Mutations in an antibody Fv against a PqqD family protein

The target was a PqqD family protein from the Bacteroidota/Chlorobiota group: MRIKKSVAVSENGFVFDSSTGDSFNLNSIGREIVELMKNGSEQSEITQKIVERYEVEPAIFEQNLMDFQSMLKQFNLMEE

The starting Fv, numbered sequentially along each chain, was: VH: QVQLVQSGAEVKKPGASVKVSCKASGYDITTYPTNWVRQAPGQGLEWMGWILPYFGVINYAQKVQGRVTMTADTSTSTAYMDLRSLRSDDTAVYYCARIDYLLGAYAMDVWGQGTTVTVSS VL: DIVMTQTPLSLSVTPGQPASISCKSSQSLDKPDLGTVLYWYLQKPGQPPQLLIYKASNRFSGVPDRFSGSGSGTDFTLKISRVEAEDVGIYYCMQAVTSPTTFGQGTKVEIK

A model of the two together, with the target as the first chain:
């Protein structure tokens, strides 16, 4: 899964899509996930990197990751 | 059983603030998105915004942008909606609802009972 | 914003007879990866809304099979094959294809 090139992510977790004008905020984990997706990382790589850096339960994280990615599709932030 | 229980009715004057709570039972509120929807007397439903606490995602409806803050307390499994600078047209029943993305994006499968907020002078 | 238009706004039905509610959107609700992002809710008197239909045509758990949803693009229909007393309330369509999420005006269904 990849994020559109028109999507900018700030260090503070602000997300802006210049092609639509849509915006929202993310915490540190959310920002890192979007960065990994912009670089084309696979689901298992995303999980591994987040679990290595944060105290998160892998199964709970994976459930939330799927939910988050569904929302990114709703905002048209995903490439095909 | 999965349920959302909201705080009780509020009567406020214009210019005041209200904070509505929404406590999740049977699931952890941080792991599902929570929508906030309001319904003015005799009117339809109006979306106010949503929060996904796990990633800190917050999206507010433009109509209430700048007056609303949505938060969640993971230790109590409770979401909050704080609406400031109240006006008479903020009089409504305020609902929280869980989004279950397994049913597709933004399907609201569990709703709170509603909190009536009356703004009058 | 996507405008959702319901017709009729009020419907009075003899028990056991069918009912049909139309919902039209100002833009297509079809998304390649998400399907048709249209939902139906019922708000019974004095209750919060409850989910009936997700993704235009799928019944939510516990919803009787007399309820059916159909449509795509901009034109959608909710049908009740035989209206019962417990079906009284206000029906709302909702789109979630684009922010902000928006609802139709509601259709009040009553028993004659």
């Amino acid at each position: 899964m990849r994020i559109k090139k028109s999507v900018a992510v700030s260090e503070n977790g602000f997300v802006f899509d210049s092609s639509t004008g849509d915006s929202f905020n993310l915490n540190s984990i959310g920002r890192e996930i979007v960065e990994l997706m912009k670089n084309g990382s696979e689901q298992s790589e995303i999980t591994q990197k987040i679990v290595e850096r944060y105290e998160v339960e892998p199964a709970i994280f994976e459930q939330n990751l799927m939910d988050f990615q569904s929302m990114l599709k709703q905002f048209n932030l995903m490439e095909e | 059983q999965v349920q959302l229980v909201q705080s009780g009715a509020e009567v406020k004057k214009p210019g005041a603030s209200v904070k509505v709570s929404c406590k999740a039972s049977g699931y952890d509120i941080t792991t599902y998105p929570t929508n906030w929807v309001r319904q003015a007397p005799g009117q339809g439903l109006e979306w106010m915004g949503w929060i996904l606490p796990y990633f800190g995602v917050i999206n507010y409806a433009q109509k209430v942008q700048g007056r609303v803050t949505m938060t969640a307390d993971t230790s109590t499994s409770t979401a909050y909606m704080d609406l400031r600078s109240l006006r008479s047209d903020d009089t409504a029943v305020y609902y929280c609802a869980r989004i279950d993305y397994l049913l597709g994006a933004y399907a609201m499968d569990v709703w709170g009972q509603g909190t009536t907020v009356t703004v009058s002078s | 914003d996507i405008v959702m238009t319901q017709t009729p706004l009020s419907l009075s039905v003899t028990p056991g007879q069918p009912a049909s509610i139309s919902c039209k959107s100002s833009q297509s609700l079809d998304k390649p990866d998400l399907g048709t992002v249209l939902y139906w809710y019922l708000q019974k008197p004095g209750q919060p809304p409850q989910l009936l239909i997700y993704k235009a045509s799928n019944r939510f758990s516990g919803v009787p099979d007399r309820f059916s949803g159909s449509g795509s693009g901009t034109d959608f229909t909710l049908k009740i094959s035989r209206v019962e007393a417990e079906d009284v309330g206000i029906y709302y369509c909702m789109q979630a294809v684009t922010s902000p999420t928006t609802f139709g005006q509601g259709t009040k269904v009553e028993i004659k």

Every structure and binding effect described here was predicted by computation, not measured.

Step 1. Mutating heavy L to W at position 52, in CDR-H2, increased predicted affinity. Leucine had only grazed target N64, whereas tryptophan lay against the target's helical residues D67, F68 and M71. The broad indole probably covered this partly hydrophobic surface better, outweighing a few contacts lost nearby. This variant became the template, the design on which further mutations were made.

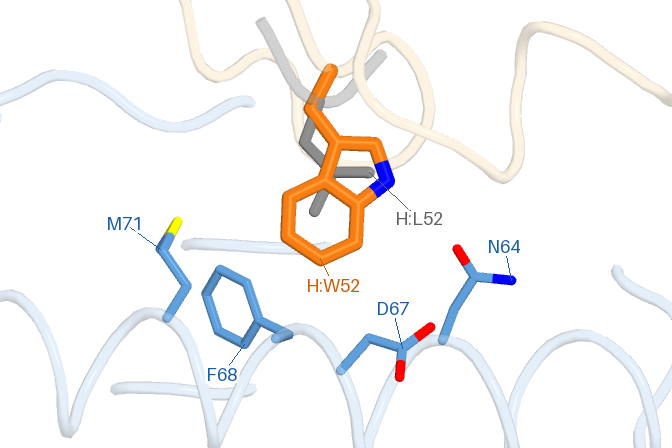
Heavy L to W at position 52, with the old side chain gray, the new one orange, and target N64, D67, F68 and M71 blue. These views use one predicted model apiece and draw its polar contacts as dashes; the description keeps to bonds found in a majority of the models.

Step 2. Heavy T to A at position 31 and heavy Y to F at position 101 together made binding less likely, by the model. Alanine lost most of threonine's packing with target N64. Phenylalanine still met target D67 and M71, but heavy Y106 and light A96 lost contacts with target Q74. Either mutation could have been responsible, and neither was kept.

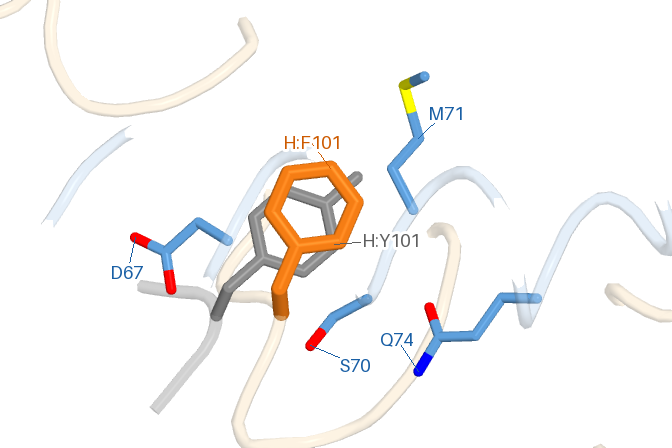
Heavy Y to F at position 101, with target D67, S70, M71 and Q74.

Step 3. With heavy F to R at position 55, predicted affinity decreased sharply. This CDR-H2 phenylalanine had nestled among target I29, I33, N64 and F68, its backbone hydrogen-bonded to that of target N27. The variant could not be placed reliably, plausibly because a charged side chain suited this largely nonpolar patch poorly. The template stood.

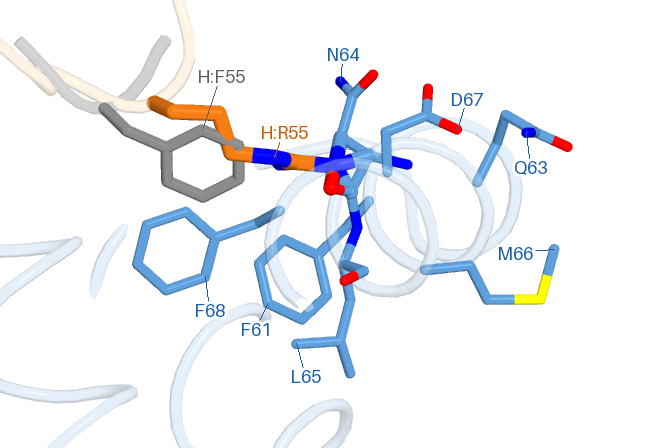
Heavy F to R at position 55, with target residues including F61, N64, L65 and F68.

Step 4. Heavy Y to N at position 101, in CDR-H3, lowered predicted affinity and was dropped. Asparagine retained the packing with target D67 and M71, and CDR-H2 even gained interactions, so the contacts did not explain the decline.

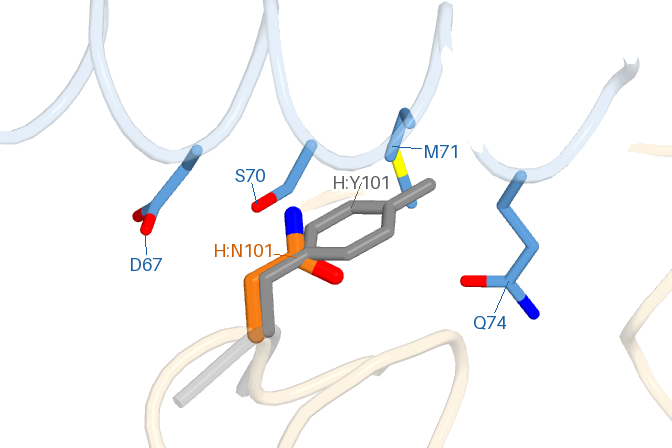
Heavy Y to N at position 101, beside target D67, S70, M71 and Q74.

Step 5. Combining heavy G to M at position 56 with light D to Y at position 33 left the Fv far less likely to bind, by the model. Glycine had skimmed target N25 and N27, and aspartate had rested against target K73. No dependable complex emerged. Crowding of CDR-H2 or loss of a favorable charge pairing might have been the cause, and both mutations were discarded.

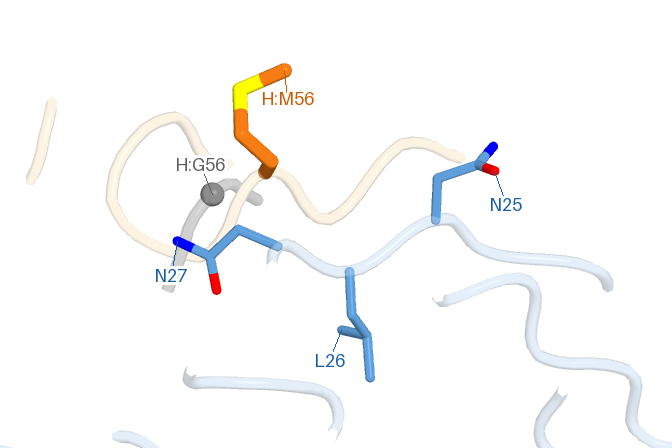
Heavy G to M at position 56, with target N25, L26 and N27.

Step 6. Light K to S at position 31 and light L to F at position 34, both in CDR-L1, produced a large decrease in predicted affinity. Serine lost lysine's hydrogen bond to target N76, presumably for lack of reach. Phenylalanine kept leucine's contacts with target K73 and Q74 and added S70, but that did not rescue the pair. Neither was retained.

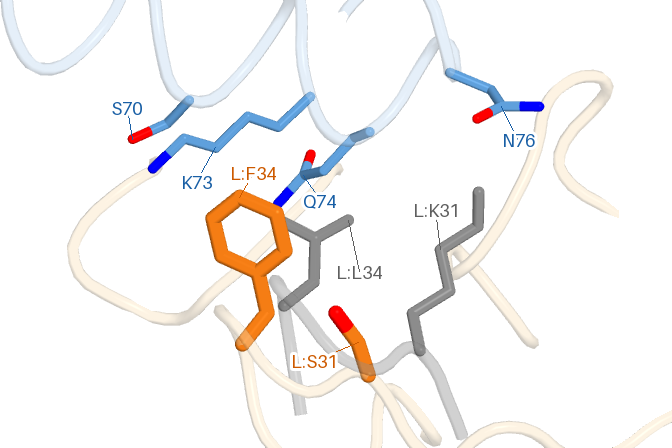
Light L to F at position 34 and K to S at position 31, with target S70, K73, Q74 and N76.

Step 7. After light T to D at position 101, in CDR-L3, the design was more likely to bind, by the model. Neither residue touched the target consistently at this stage, so the contacts offered no explanation. The aspartate joined the template.

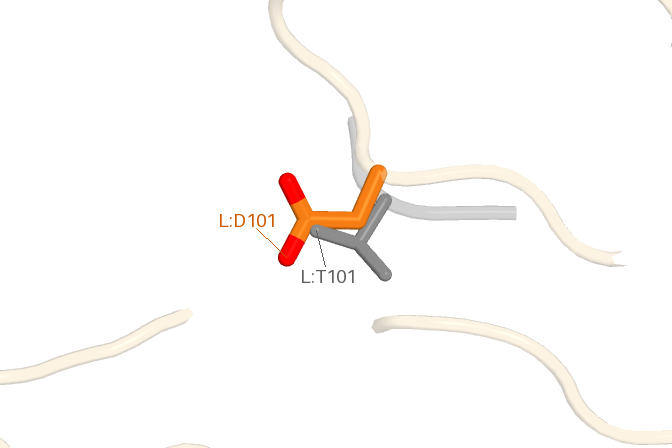
Light T to D at position 101, with no target residue near enough to be drawn.

Step 8. Heavy Y to F at position 54 plus light K to L at position 31 decreased predicted affinity steeply. Phenylalanine preserved the backbone hydrogen bond to target N27 and the packing with F61 and N64, and also reached target V56. Leucine stayed against target Q74 but lost lysine's hydrogen bonds to target N76 and the Q74 backbone. That loss may have mattered, though so might the missing tyrosine hydroxyl. The template was unchanged.

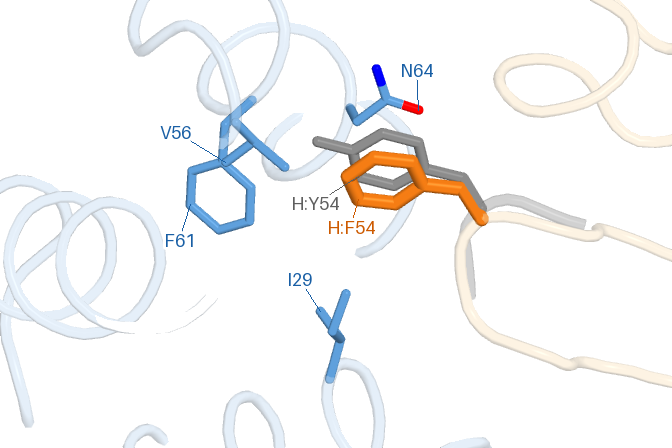
Heavy Y to F at position 54, among target I29, V56, F61 and N64.

Step 9. Heavy V to S at position 57 and heavy Y to T at position 106 made binding much less likely, by the model, and were set aside. Serine, like valine, made only glancing contacts, brushing target F24 instead of F68. Threonine gave up most of tyrosine's packing with target Q74. A polar residue may have been unwelcome in the hydrophobic surroundings of heavy position 57, but this was not tested alone.

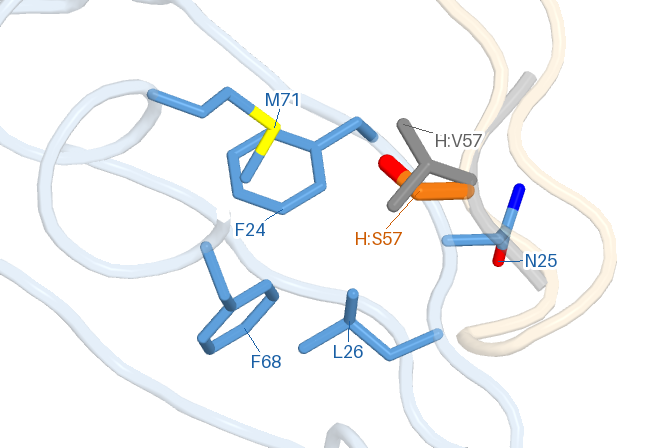
Heavy V to S at position 57, with target F24, N25, L26, F68 and M71.

Step 10. On mutating light A to K at position 96, predicted affinity fell markedly. The backbone hydrogen bond from this CDR-L3 position to target Q74 survived, while heavy Y101 lost contact with target S70. The contacts hardly explained so large a drop, although a long, charged side chain may have been difficult to accommodate. Alanine stayed.

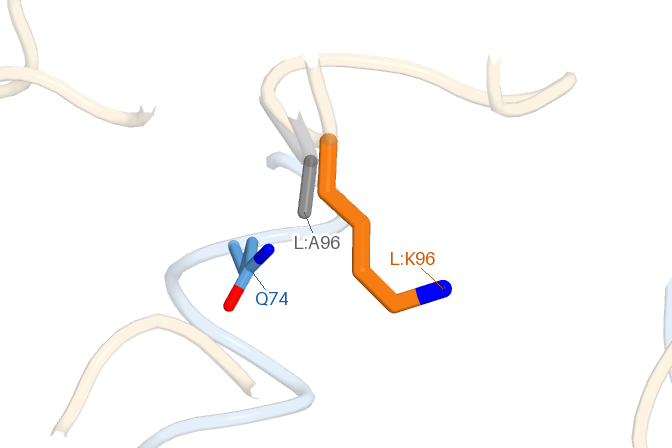
Light A to K at position 96, beside target Q74.

Step 11. Heavy W to V at position 50, together with heavy Y to P at position 106, raised predicted affinity. Tryptophan had packed against target M71 and F75, and tyrosine against target Q74; their replacements only grazed those residues. Meanwhile heavy P33 reached target M71, heavy F55 reached target G30, and the heavy P53 backbone hydrogen-bonded to target N27. Removing bulk perhaps let the heavy chain settle better, despite losses that included the bond from light K31 to target N76. Both mutations entered the template.

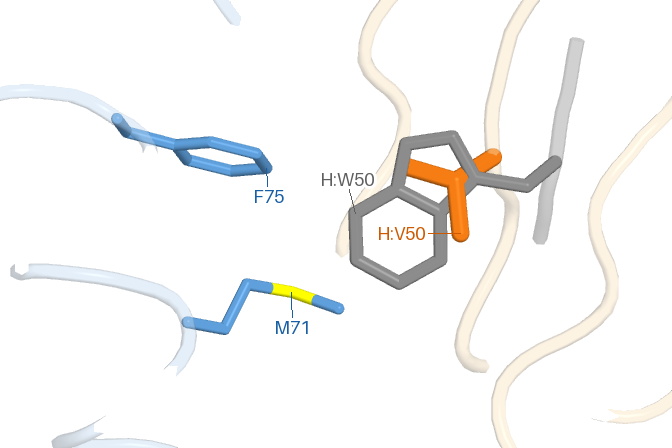
Heavy W to V at position 50, with target M71 and F75.

Step 12. Heavy V to P at position 57 made the Fv far less likely to bind, by the model. Proline kept contact with target F68 and M71 and traded F75 for L26, but neighboring heavy I58 lost its backbone hydrogen bond with target N25. Proline's constrained ring probably disturbed this pairing with the target strand. Valine was retained.

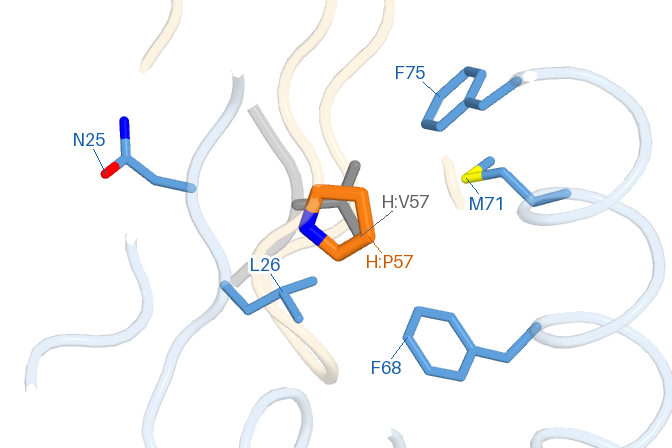
Heavy V to P at position 57, with target N25, L26, F68, M71 and F75.

Step 13. Heavy V to W at position 50 and light K to H at position 31 left predicted affinity about the same. Histidine packed against target K73 and hydrogen-bonded to its backbone and to target N76, where lysine had no longer made steady contact. Tryptophan regained target M71 and F75, but the heavy-chain contacts gained in step 11 disappeared. Gains and losses may have cancelled, and the template stood.

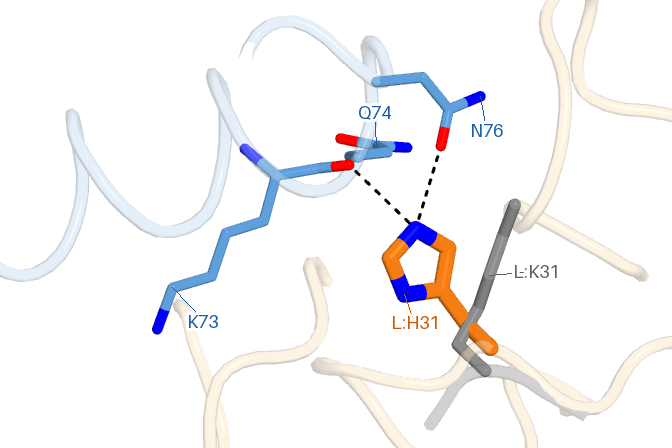
Light K to H at position 31, the old binder laid onto the new pose, with target K73, Q74 and N76.

Step 14. With heavy T to N at position 31 and heavy V to W at position 50, binding was about as likely as before, by the model. Asparagine turned a faint contact with target N64 into packing and a hydrogen bond. Tryptophan again met target M71 and F75, and the step 11 gains again vanished, suggesting two comparable ways of seating the heavy chain. Neither mutation was carried forward.

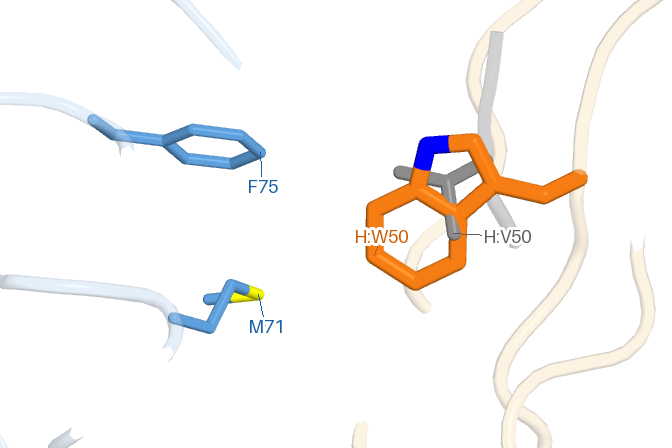
Heavy V to W at position 50, beside target M71 and F75.

Step 15. Pairing heavy G to P at position 56 with heavy Y to L at position 101 greatly decreased predicted affinity. Glycine had lain lightly along target N25, L26 and N27, and tyrosine against target D67 and S70. The variant had no reliable placement and was dropped. As in step 5, CDR-H2 may have needed glycine's small size or flexibility, though a second mutation clouded both results.

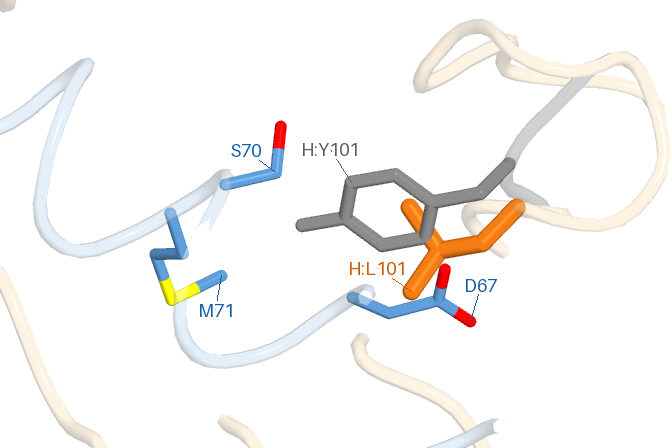
Heavy Y to L at position 101, the variant laid onto the earlier pose, with target D67, S70 and M71.

Step 16. Light K to H at position 31 and light P to Q at position 100 increased predicted affinity, and both were kept. Histidine replaced the disengaged lysine with the same contacts to target K73 and N76 as in step 13, and light L34 gained packing with target S70, K73 and Q74. Neither residue at light position 100 touched the target steadily, though glutamine could have helped indirectly by relaxing CDR-L3. The credit belonged to the pair.

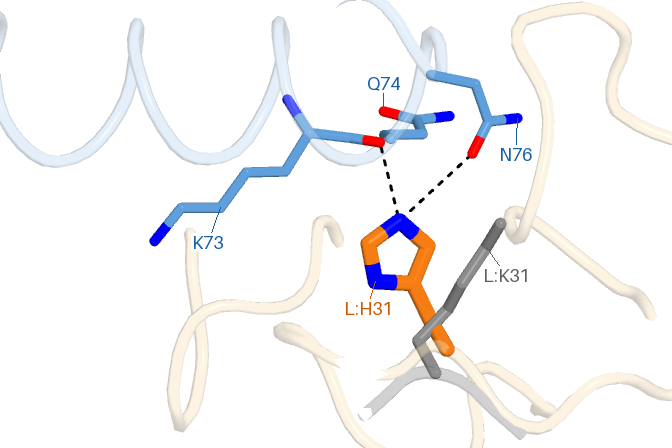
Light K to H at position 31, with target K73, Q74 and N76 and the old binder superimposed on the new pose.

The step 16 variant was the best overall, far more likely to bind than the start, by the model. It carried heavy V50, W52 and P106 and light H31, Q100 and D101.

Its sequence was: VH: QVQLVQSGAEVKKPGASVKVSCKASGYDITTYPTNWVRQAPGQGLEWMGVIWPYFGVINYAQKVQGRVTMTADTSTSTAYMDLRSLRSDDTAVYYCARIDYLLGAPAMDVWGQGTTVTVSS VL: DIVMTQTPLSLSVTPGQPASISCKSSQSLDHPDLGTVLYWYLQKPGQPPQLLIYKASNRFSGVPDRFSGSGSGTDFTLKISRVEAEDVGIYYCMQAVTSQDTFGQGTKVEIK

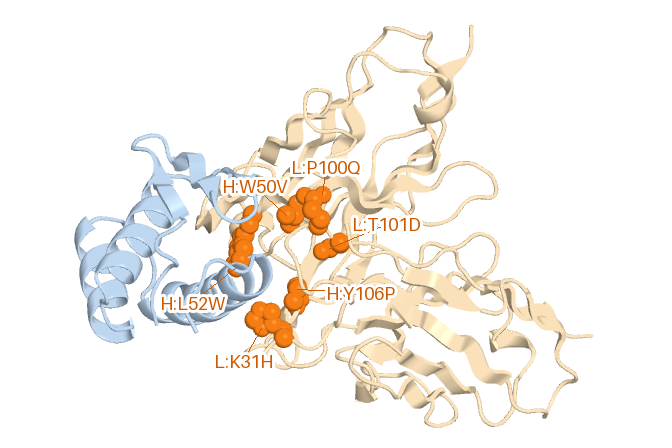
The final complex, with the target pale blue, the binder pale orange and the mutated side chains as orange spheres.

The predictions favored an aromatic CDR-H2: heavy W52 against target D67, F68 and M71, heavy Y54 against target F61 and N64, and heavy F55 among target I29, I33 and F68. Backbone hydrogen bonds tied this loop to target N25 and N27, with glycine preferred at heavy position 56 and valine at 57. Every variant that replaced heavy Y101, beside target D67, fared worse.

Around target K73, Q74 and N76, the predictions favored hydrogen-bonding partners, supplied in the final complex by light H31, light D101 and the CDR-L3 backbone. They disfavored arginine at heavy 55, proline at heavy 57 and lysine at light 96. Bulk was dispensable at heavy 50 and 106 when the two changed together, and extra contacts alone did not guarantee higher predicted affinity.